# Substitutions in a minibinder against a Sphingomonas DUF3598 protein

The starting design is a 66-residue minibinder that lays its first strand alongside a strand of its target, a DUF3598 domain-containing protein from an unclassified Sphingomonas. All structures and binding changes here come from computer predictions, with nothing measured.

Starting design: MPSFEYLRVIWRSKNDGKIYTYTYKSVNGKPTYTLEDENGDVKILKSEKPTKDLGPDYPPSDYLFQ

Target: MPNMLRHAGEWEGTYTHLARDGSLIDRHRTWTLCEFPASGEFAYIQSNRMTWDDGRVVERSFGGVFRDGMLHWDTDRFIGYGWETHCGSVMLRLDRKDSPGDHFVEIIHLSDDGTTRARTWQWFEQGVPTRRTLCDEVRVG

Structure prediction before any mutation:
Amino acid sequence: MPNMLRHAGEWEGTYTHLARDGSLIDRHRTWTLCEFPASGEFAYIQSNRMTWDDGRVVERSFGGVFRDGMLHWDTDRFIGYGWETHCGSVMLRLDRKDSPGDHFVEIIHLSDDGTTRARTWQWFEQGVPTRRTLCDEVRVG
Amino acid sequence: MPSFEYLRVIWRSKNDGKIYTYTYKSVNGKPTYTLEDENGDVKILKSEKPTKDLGPDYPPSDYLFQ
């Protein structure tokens, strides 16, 4: 996954969550850190800090394992994998253990100069497409 | 396969106007759950279900990647 390595660093942006009909559900800020440790149990570590105007904060961290040319996750709450398309986009599919039968697919496009990312989610509940999420990020480190 | 997750949520409850902090940590399938009130009093929770107290917008989409 050579294109995924280019995502390394710090990102800031905005999440926009849309209902199935395209109406706005929610919008909030994010800071995202993508790390690729040279050694240890995890090949990829992601950290997020999401913030809302009302003072709400969500922080997350989790690690992925590189195996057979793909990133893999198998945690208490989700299982899935990530890969690259032949055009260099990053794709992810993650199934929720905390909500069995629910999953999402994400596509990530990195700009040619590596300074911006566009991330797009399609959410599914029991195989039925539901909401969409957009995240537009700029590199800050 | 090794695993870890960390999740922390800080919010103002609509029910009482107070600030709460929920923390979930799991390493290789060994989770802990805590809820801290605005006075710094920490309660160890038996399950992850305190997310129902976080308001309508958090579970389960907030567990997933953003």

Binder Tyr6, Arg8 and Ile10 form backbone hydrogen bonds with target Ser61, Glu59 and Val57, while binder Phe4 rests among target Phe42, Ile45 and Phe62. Binder Glu5, Tyr24 and Ser26 hold the target loop from Thr75 to Arg77, and the binder's tail reaches target Arg60, Phe78 and Phe104.

Each variant is made from, and compared with, the best design so far, called the reference. Residues belong to the binder unless marked as the target's.

## 1. Ser26 to Asn

Assuming the binder acquires Ser26 to Asn, the complex is predicted to be less stable. Both side chains hydrogen-bond to target Asp76 from the second strand, so the contacts do not explain the loss.

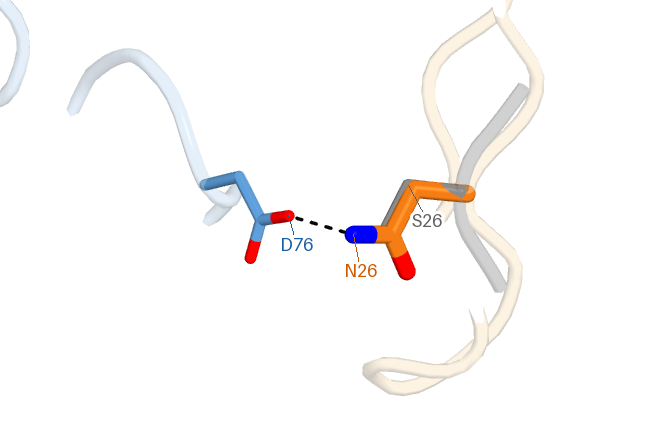
Ser26 to Asn beside target Asp76, with the old side chain gray, the new one orange and the target blue. These views use one predicted model apiece and draw its polar contacts as dashes; the text follows the consensus of the predictions, so the two can differ.

## 2. Arg12 to Pro

The Arg12 to Pro variant shows essentially unchanged predicted binding. This first-strand position goes from no steady contact to resting against target Gly55 and Arg56. Glu5 and Phe65 lose some packing, which may offset the gain.

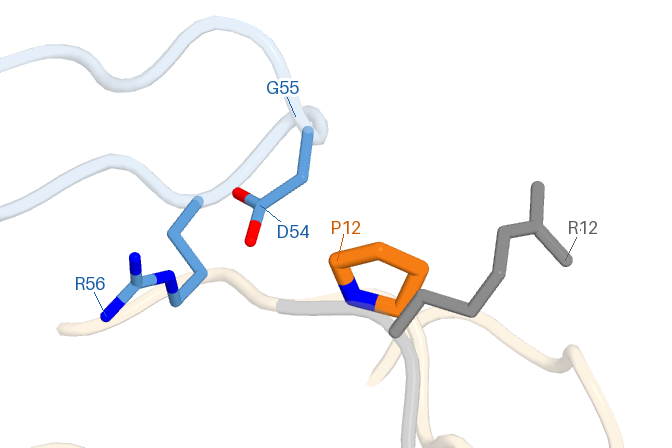
Arg12 to Pro with target Asp54, Gly55 and Arg56.

## 3. Glu5 to Leu, Tyr58 to Glu, Leu64 to Ala

If we introduce Glu5 to Leu, Tyr58 to Glu and Leu64 to Ala, we see steady predicted binding. Leu5 gives up a hydrogen bond but lies against target Thr75 and Arg77. Glu58 leaves target Arg56, and Ala64 only grazes target Arg60, suggesting that the lost contacts are dispensable here.

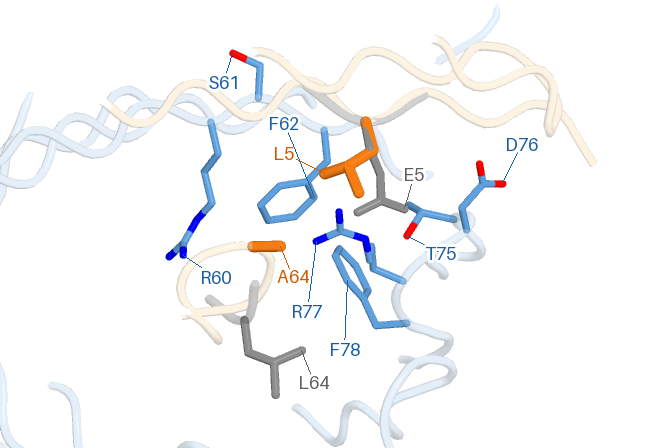
Glu5 to Leu and Leu64 to Ala with target Arg60, Thr75 and Arg77.

## 4. Pro2 to Tyr, Ile10 to Trp, Tyr58 to Val

For the variant with Pro2 to Tyr, Ile10 to Trp and Tyr58 to Val, predicted affinity falls sharply. Trp10 adds bulk without new partners, and Val58 scarcely reaches target Arg56. Tyr2 loses target Val65, while Met1 leaves target His72, Trp73 and Asp74. A loosened N-terminus may contribute, though no substitution is isolated.

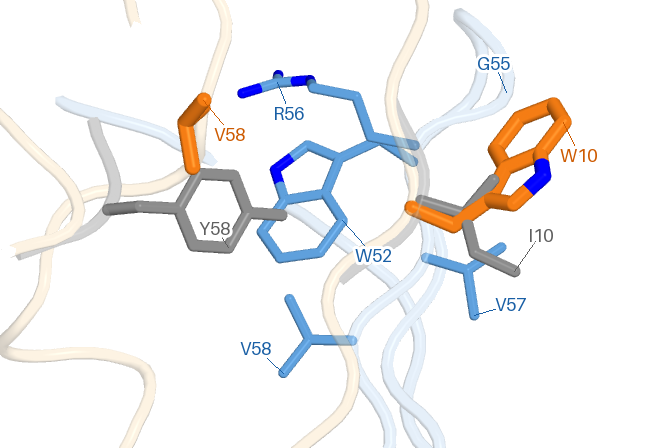
Ile10 to Trp and Tyr58 to Val with target Trp52, Arg56 and Val57.

## 5. Tyr58 to Lys, Leu64 to Phe, Phe65 to Tyr

Together, Tyr58 to Lys, Leu64 to Phe and Phe65 to Tyr are a predicted neutral change. Lys58 loses target Arg56, Phe64 leans on target Arg60, and Tyr65 packs more widely and hydrogen-bonds to target Asp98. These extra tail contacts bring no net benefit.

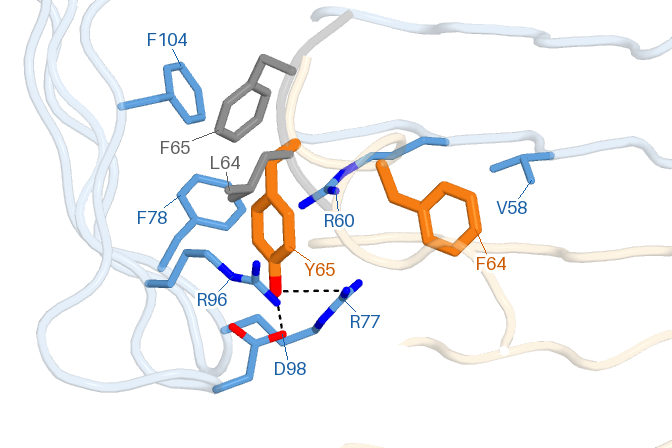
Leu64 to Phe and Phe65 to Tyr with target Arg60, Phe78 and Asp98.

## 6. Tyr58 to Arg

In the presence of Tyr58 to Arg, modelled binding appears unaffected. The tyrosine lies against target Arg56, whereas arginine finds no lasting partner, so the ring's packing in this loop seems to be worth little.

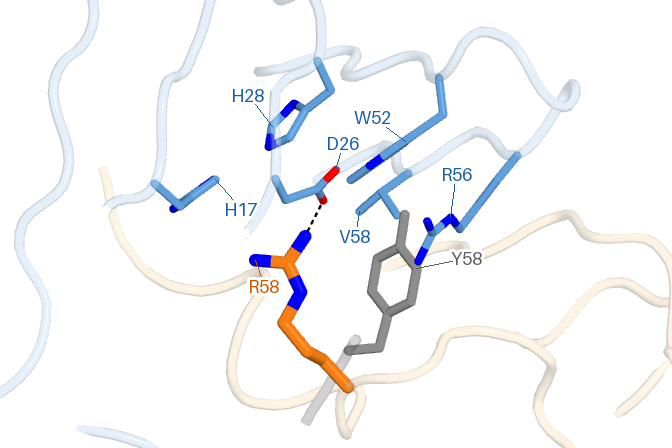
Tyr58 to Arg with target Asp26, Trp52 and Arg56.

## 7. Tyr58 to Asp

Assuming the binder acquires Tyr58 to Asp, the complex is expected to be about as stable as before. Aspartate also lets go of target Arg56, and Glu5 loses its hydrogen bond to target Thr75. Position 58 tolerates either charge in this reference.

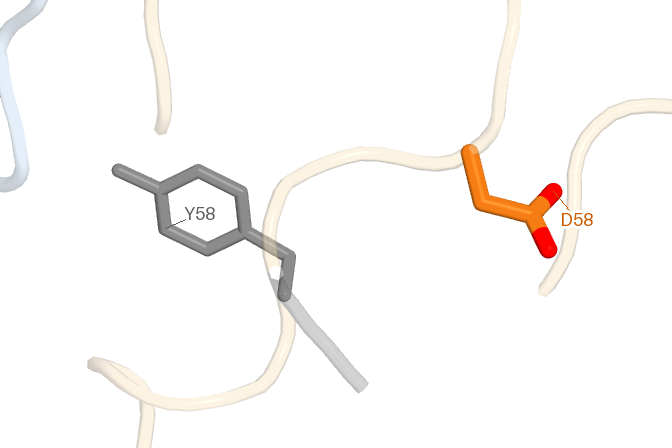
Tyr58 to Asp, with the old binder laid onto the new pose and no target residue close enough to draw.

## 8. Tyr24 to Pro, Ser26 to Pro, Leu64 to Phe

The variant with Tyr24 to Pro, Ser26 to Pro and Leu64 to Phe shows greatly reduced predicted binding. Both second-strand hydrogen bonds to target Asp76 vanish, while Phe64 keeps its backbone bond to target Arg60. The prolines are the likelier cause, since they lack the amide hydrogen used in strand pairing and Phe64 is tolerated in variant 5.

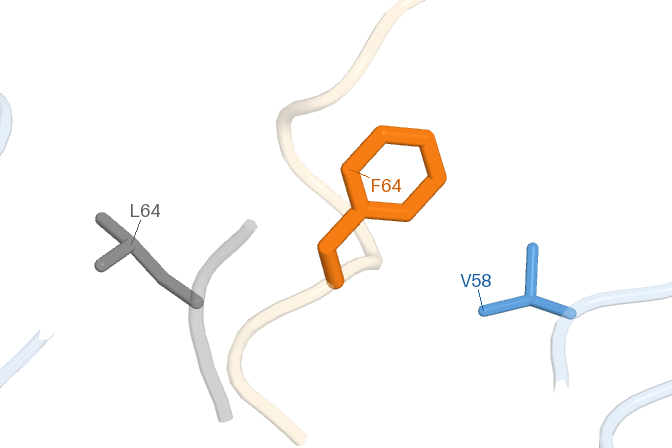
Leu64 to Phe with target Val58, the old binder laid onto the new pose.

## 9. Tyr58 to Lys

If we introduce Tyr58 to Lys, computed binding holds steady. Like arginine and aspartate, lysine gives up the packing against target Arg56 without replacing it. The starting design is still the reference.

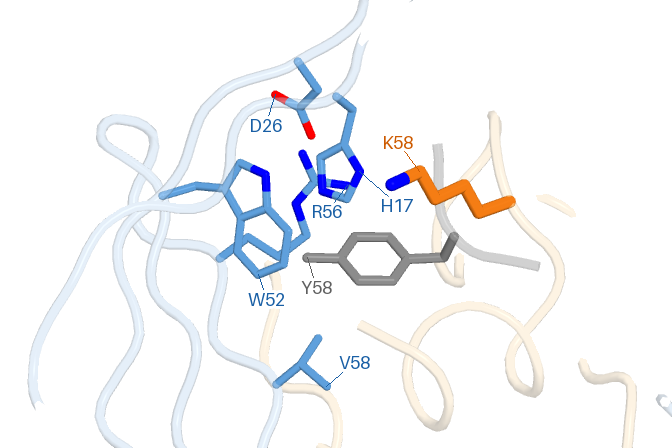
Tyr58 to Lys with target Asp26, Trp52 and Arg56.

## 10. Pro56 to Leu, Leu64 to Trp, Gln66 to Tyr

For the variant with Pro56 to Leu, Leu64 to Trp and Gln66 to Tyr, predicted affinity rises. Trp64 keeps the backbone bond to target Arg60 and adds packing against target Arg60, Phe62, Arg77 and Phe78. Position 66 moves from target Tyr15 and Gln46 to target His17, His28 and Trp52, and its backbone also bonds to target Arg60. Leu56 only brushes target Arg56.

Large rings plausibly suit this surface of aromatic and arginine side chains, though no single substitution can take the credit. All three carry forward into the new reference.

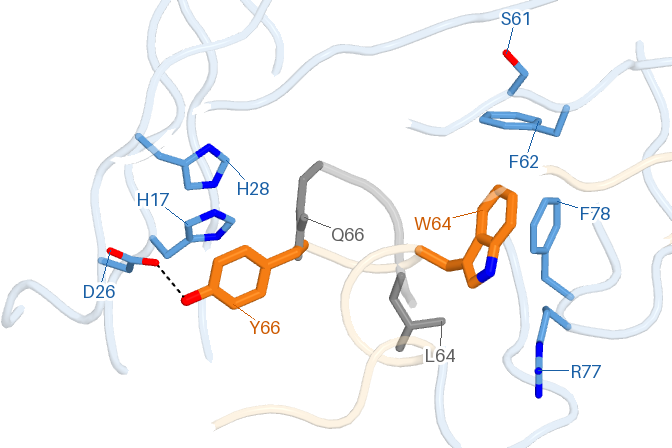
Leu64 to Trp and Gln66 to Tyr with target His17, His28, Phe62 and Phe78, the old binder laid onto the new pose.

## 11. Tyr58 to Arg

On this reference, Tyr58 to Arg is a predicted improvement. Where tyrosine merely grazes target Ile25 and Arg56, arginine forms a salt bridge with target Asp26, despite the like charge of target Arg56 nearby. Asp57 and Glu5 gain salt bridges with target Arg56 and Arg77, respectively.

The same substitution is neutral in variant 6, so the altered loop and tail may bring these partners within reach. Arg58 joins the reference.

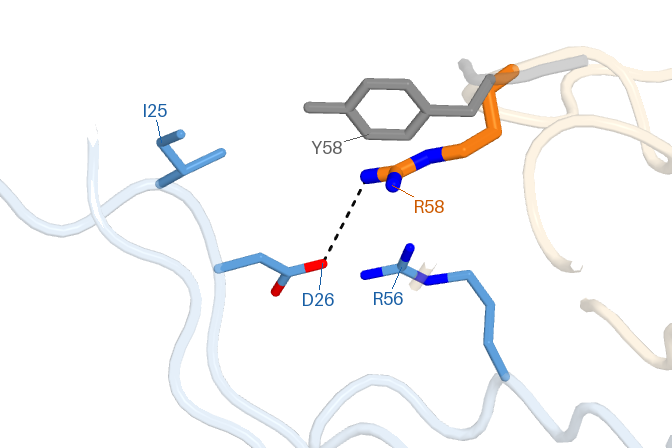
Tyr58 to Arg with target Ile25, Asp26 and Arg56.

## 12. Glu5 to Asp, Leu7 to Asp, Arg8 to Pro

In the presence of Glu5 to Asp, Leu7 to Asp and Arg8 to Pro, modelled binding appears greatly diminished. The pose is too uncertain for new contacts to be read. One possible cause is that proline disrupts the backbone pairing of position 8 with target Glu59.

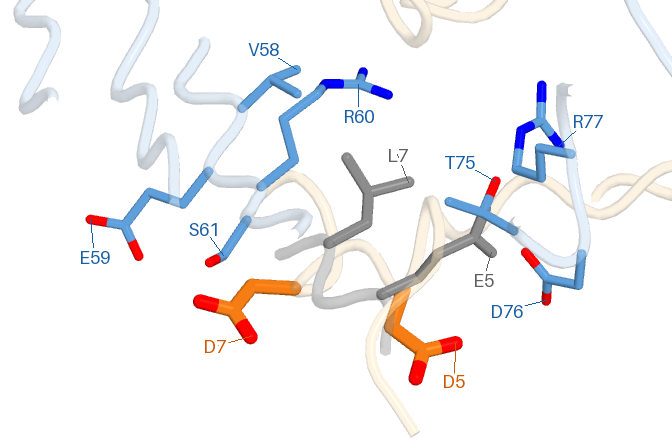
Glu5 to Asp and Leu7 to Asp with target Glu59, Arg60 and Arg77.

## 13. Ser26 to Lys

Assuming the binder acquires Ser26 to Lys, the complex is predicted to be less stable. A salt bridge replaces the hydrogen bond to target Asp76, but Met1 and Pro2 lose packing. As asparagine also does worse, the site may prefer serine's small size.

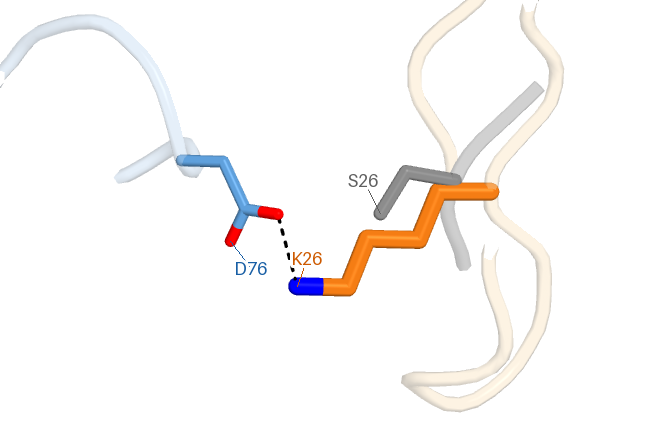
Ser26 to Lys with target Asp76.

## 14. Phe4 to His, Tyr6 to Arg, Tyr66 to Phe

The variant with Phe4 to His, Tyr6 to Arg and Tyr66 to Phe shows reduced predicted binding. His4 packs less widely, Arg6 keeps only its backbone bond to target Ser61, and Phe66 shifts from target His17 and Arg131 to target Tyr15 and Trp121. Poorer first-strand packing may be responsible, but the effects cannot be separated.

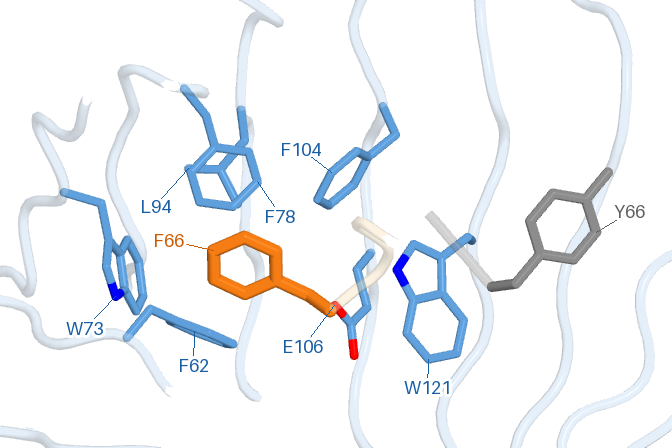
Tyr66 to Phe with target Phe78, Phe104 and Trp121, the old binder laid onto the new pose.

## 15. Phe65 to Trp

If we introduce Phe65 to Trp, we see steady predicted binding. The larger ring adds target Arg77 and Phe104 to its neighbours and hydrogen-bonds to target Asp98. Losses elsewhere, including the Arg58 salt bridge, may cancel this. The reference keeps Phe65.

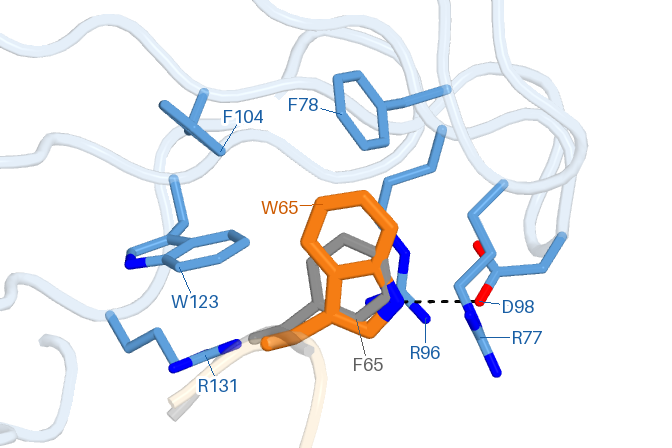
Phe65 to Trp with target Phe78, Asp98, Phe104 and Trp123.

## 16. Glu5 to Lys

For the Glu5 to Lys variant, predicted affinity falls far below the reference. Lysine pairs with target Asp76 but forfeits glutamate's hydrogen bonds to that loop and its salt bridge with target Arg77. Tyr24 and Ser26 each lose a hydrogen bond there too. One new charge pair apparently cannot replace this network.

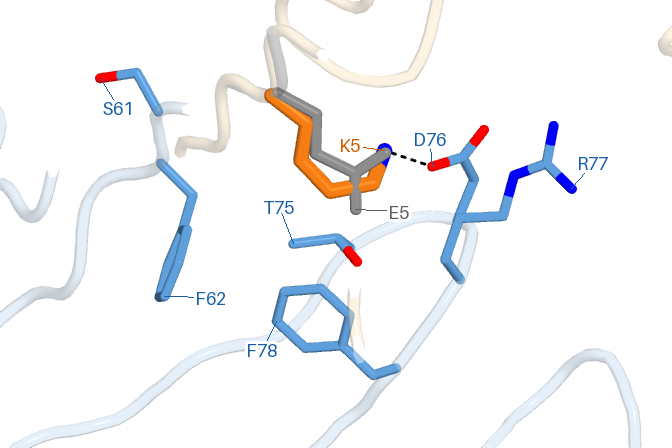
Glu5 to Lys with target Thr75, Asp76 and Arg77.

## 17. Glu5 to Ser, Tyr6 to Leu, Arg8 to Asn

Together, Glu5 to Ser, Tyr6 to Leu and Arg8 to Asn are a large predicted setback. The short serine hardly reaches the target loop, and Leu6 loses tyrosine's packing along target Glu59 to Ser61. Strand pairing survives, and Asn8 adds a hydrogen bond to target Glu59, which suggests that pairing needs side-chain support around it.

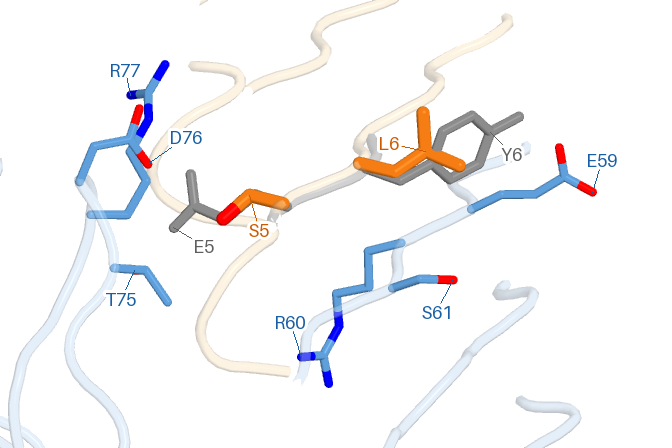
Glu5 to Ser and Tyr6 to Leu with target Glu59, Ser61 and Thr75.

## 18. Asp57 to Trp, Trp64 to Gln, Tyr66 to Leu

In the presence of Asp57 to Trp, Trp64 to Gln and Tyr66 to Leu, modelled binding appears much diminished. Trp57 trades its salt bridge with target Arg56 for packing, Gln64 loses target Phe62, and Leu66 shifts toward target Tyr15 and Trp121. Several new hydrogen bonds seemingly fail to make up for the lost tail rings and charge pairs.

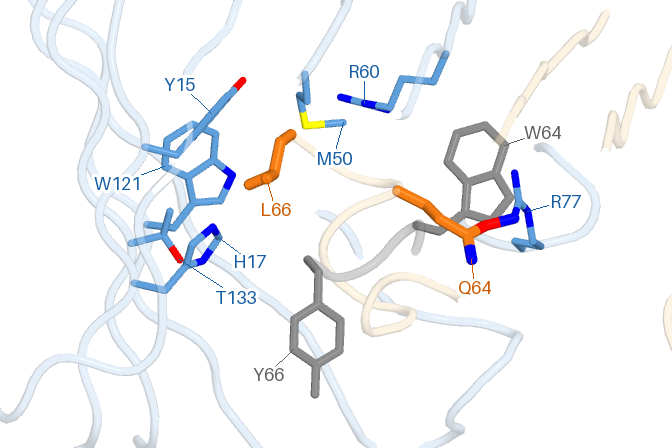
Trp64 to Gln and Tyr66 to Leu with target Tyr15, Arg60 and Arg77, the old binder laid onto the new pose.

## 19. Arg58 to Lys, Phe65 to Tyr, Tyr66 to Phe

Assuming the binder acquires Arg58 to Lys, Phe65 to Tyr and Tyr66 to Phe, the complex is expected to be about as stable as before. Lys58 loses the bridge to target Asp26. The tail rings roughly trade sites, with Tyr65 at target His17 and Met50 and Phe66 among target Phe62, Phe78 and Leu94. This packing and new salt bridges elsewhere may compensate. The reference is unchanged.

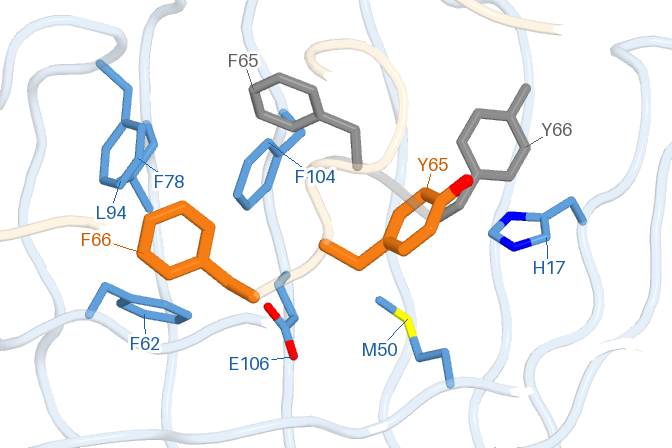
Phe65 to Tyr and Tyr66 to Phe with target His17, Met50 and Phe78, the old binder laid onto the new pose.

## The best design and what the target wants

Variant 11 is the best design, with far better predicted binding than the start and a confidently modelled interface. It carries Pro56 to Leu, Tyr58 to Arg, Leu64 to Trp and Gln66 to Tyr.

Final design: MPSFEYLRVIWRSKNDGKIYTYTYKSVNGKPTYTLEDENGDVKILKSEKPTKDLGLDRPPSDYWFY

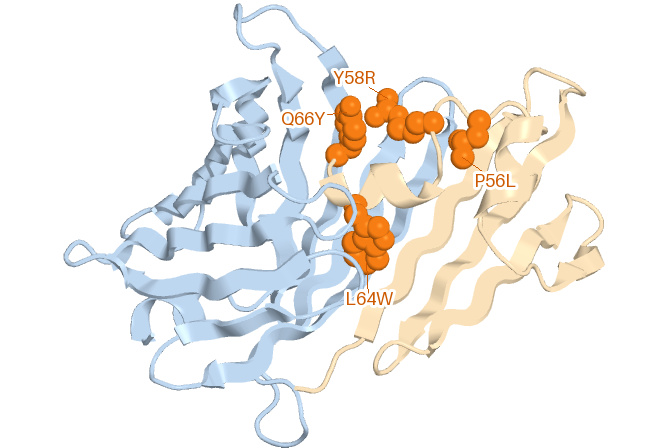
The final complex, with the target pale blue, the binder pale orange and the substituted side chains as orange spheres.

The predictions favor a first strand paired to the target through positions 6, 8 and 10, supported by the rings of Phe4 and Tyr6 and a well-seated N-terminus. At the target's Thr75 to Arg77 loop they favor Glu5, Tyr24 and a small Ser26, although Leu5 is tolerated in one combination on the starting design. In the tail they favor aromatic side chains at positions 64 to 66, with some freedom of ring at 65 and 66. Arg58 helps only after the loop and tail change, and its salt bridge appears replaceable.

The predictions argue against lysine at position 5, asparagine or lysine at 26 and, on the evidence of combined substitutions, proline at 8, 24 or 26 and the removal of the rings at 64 and 66.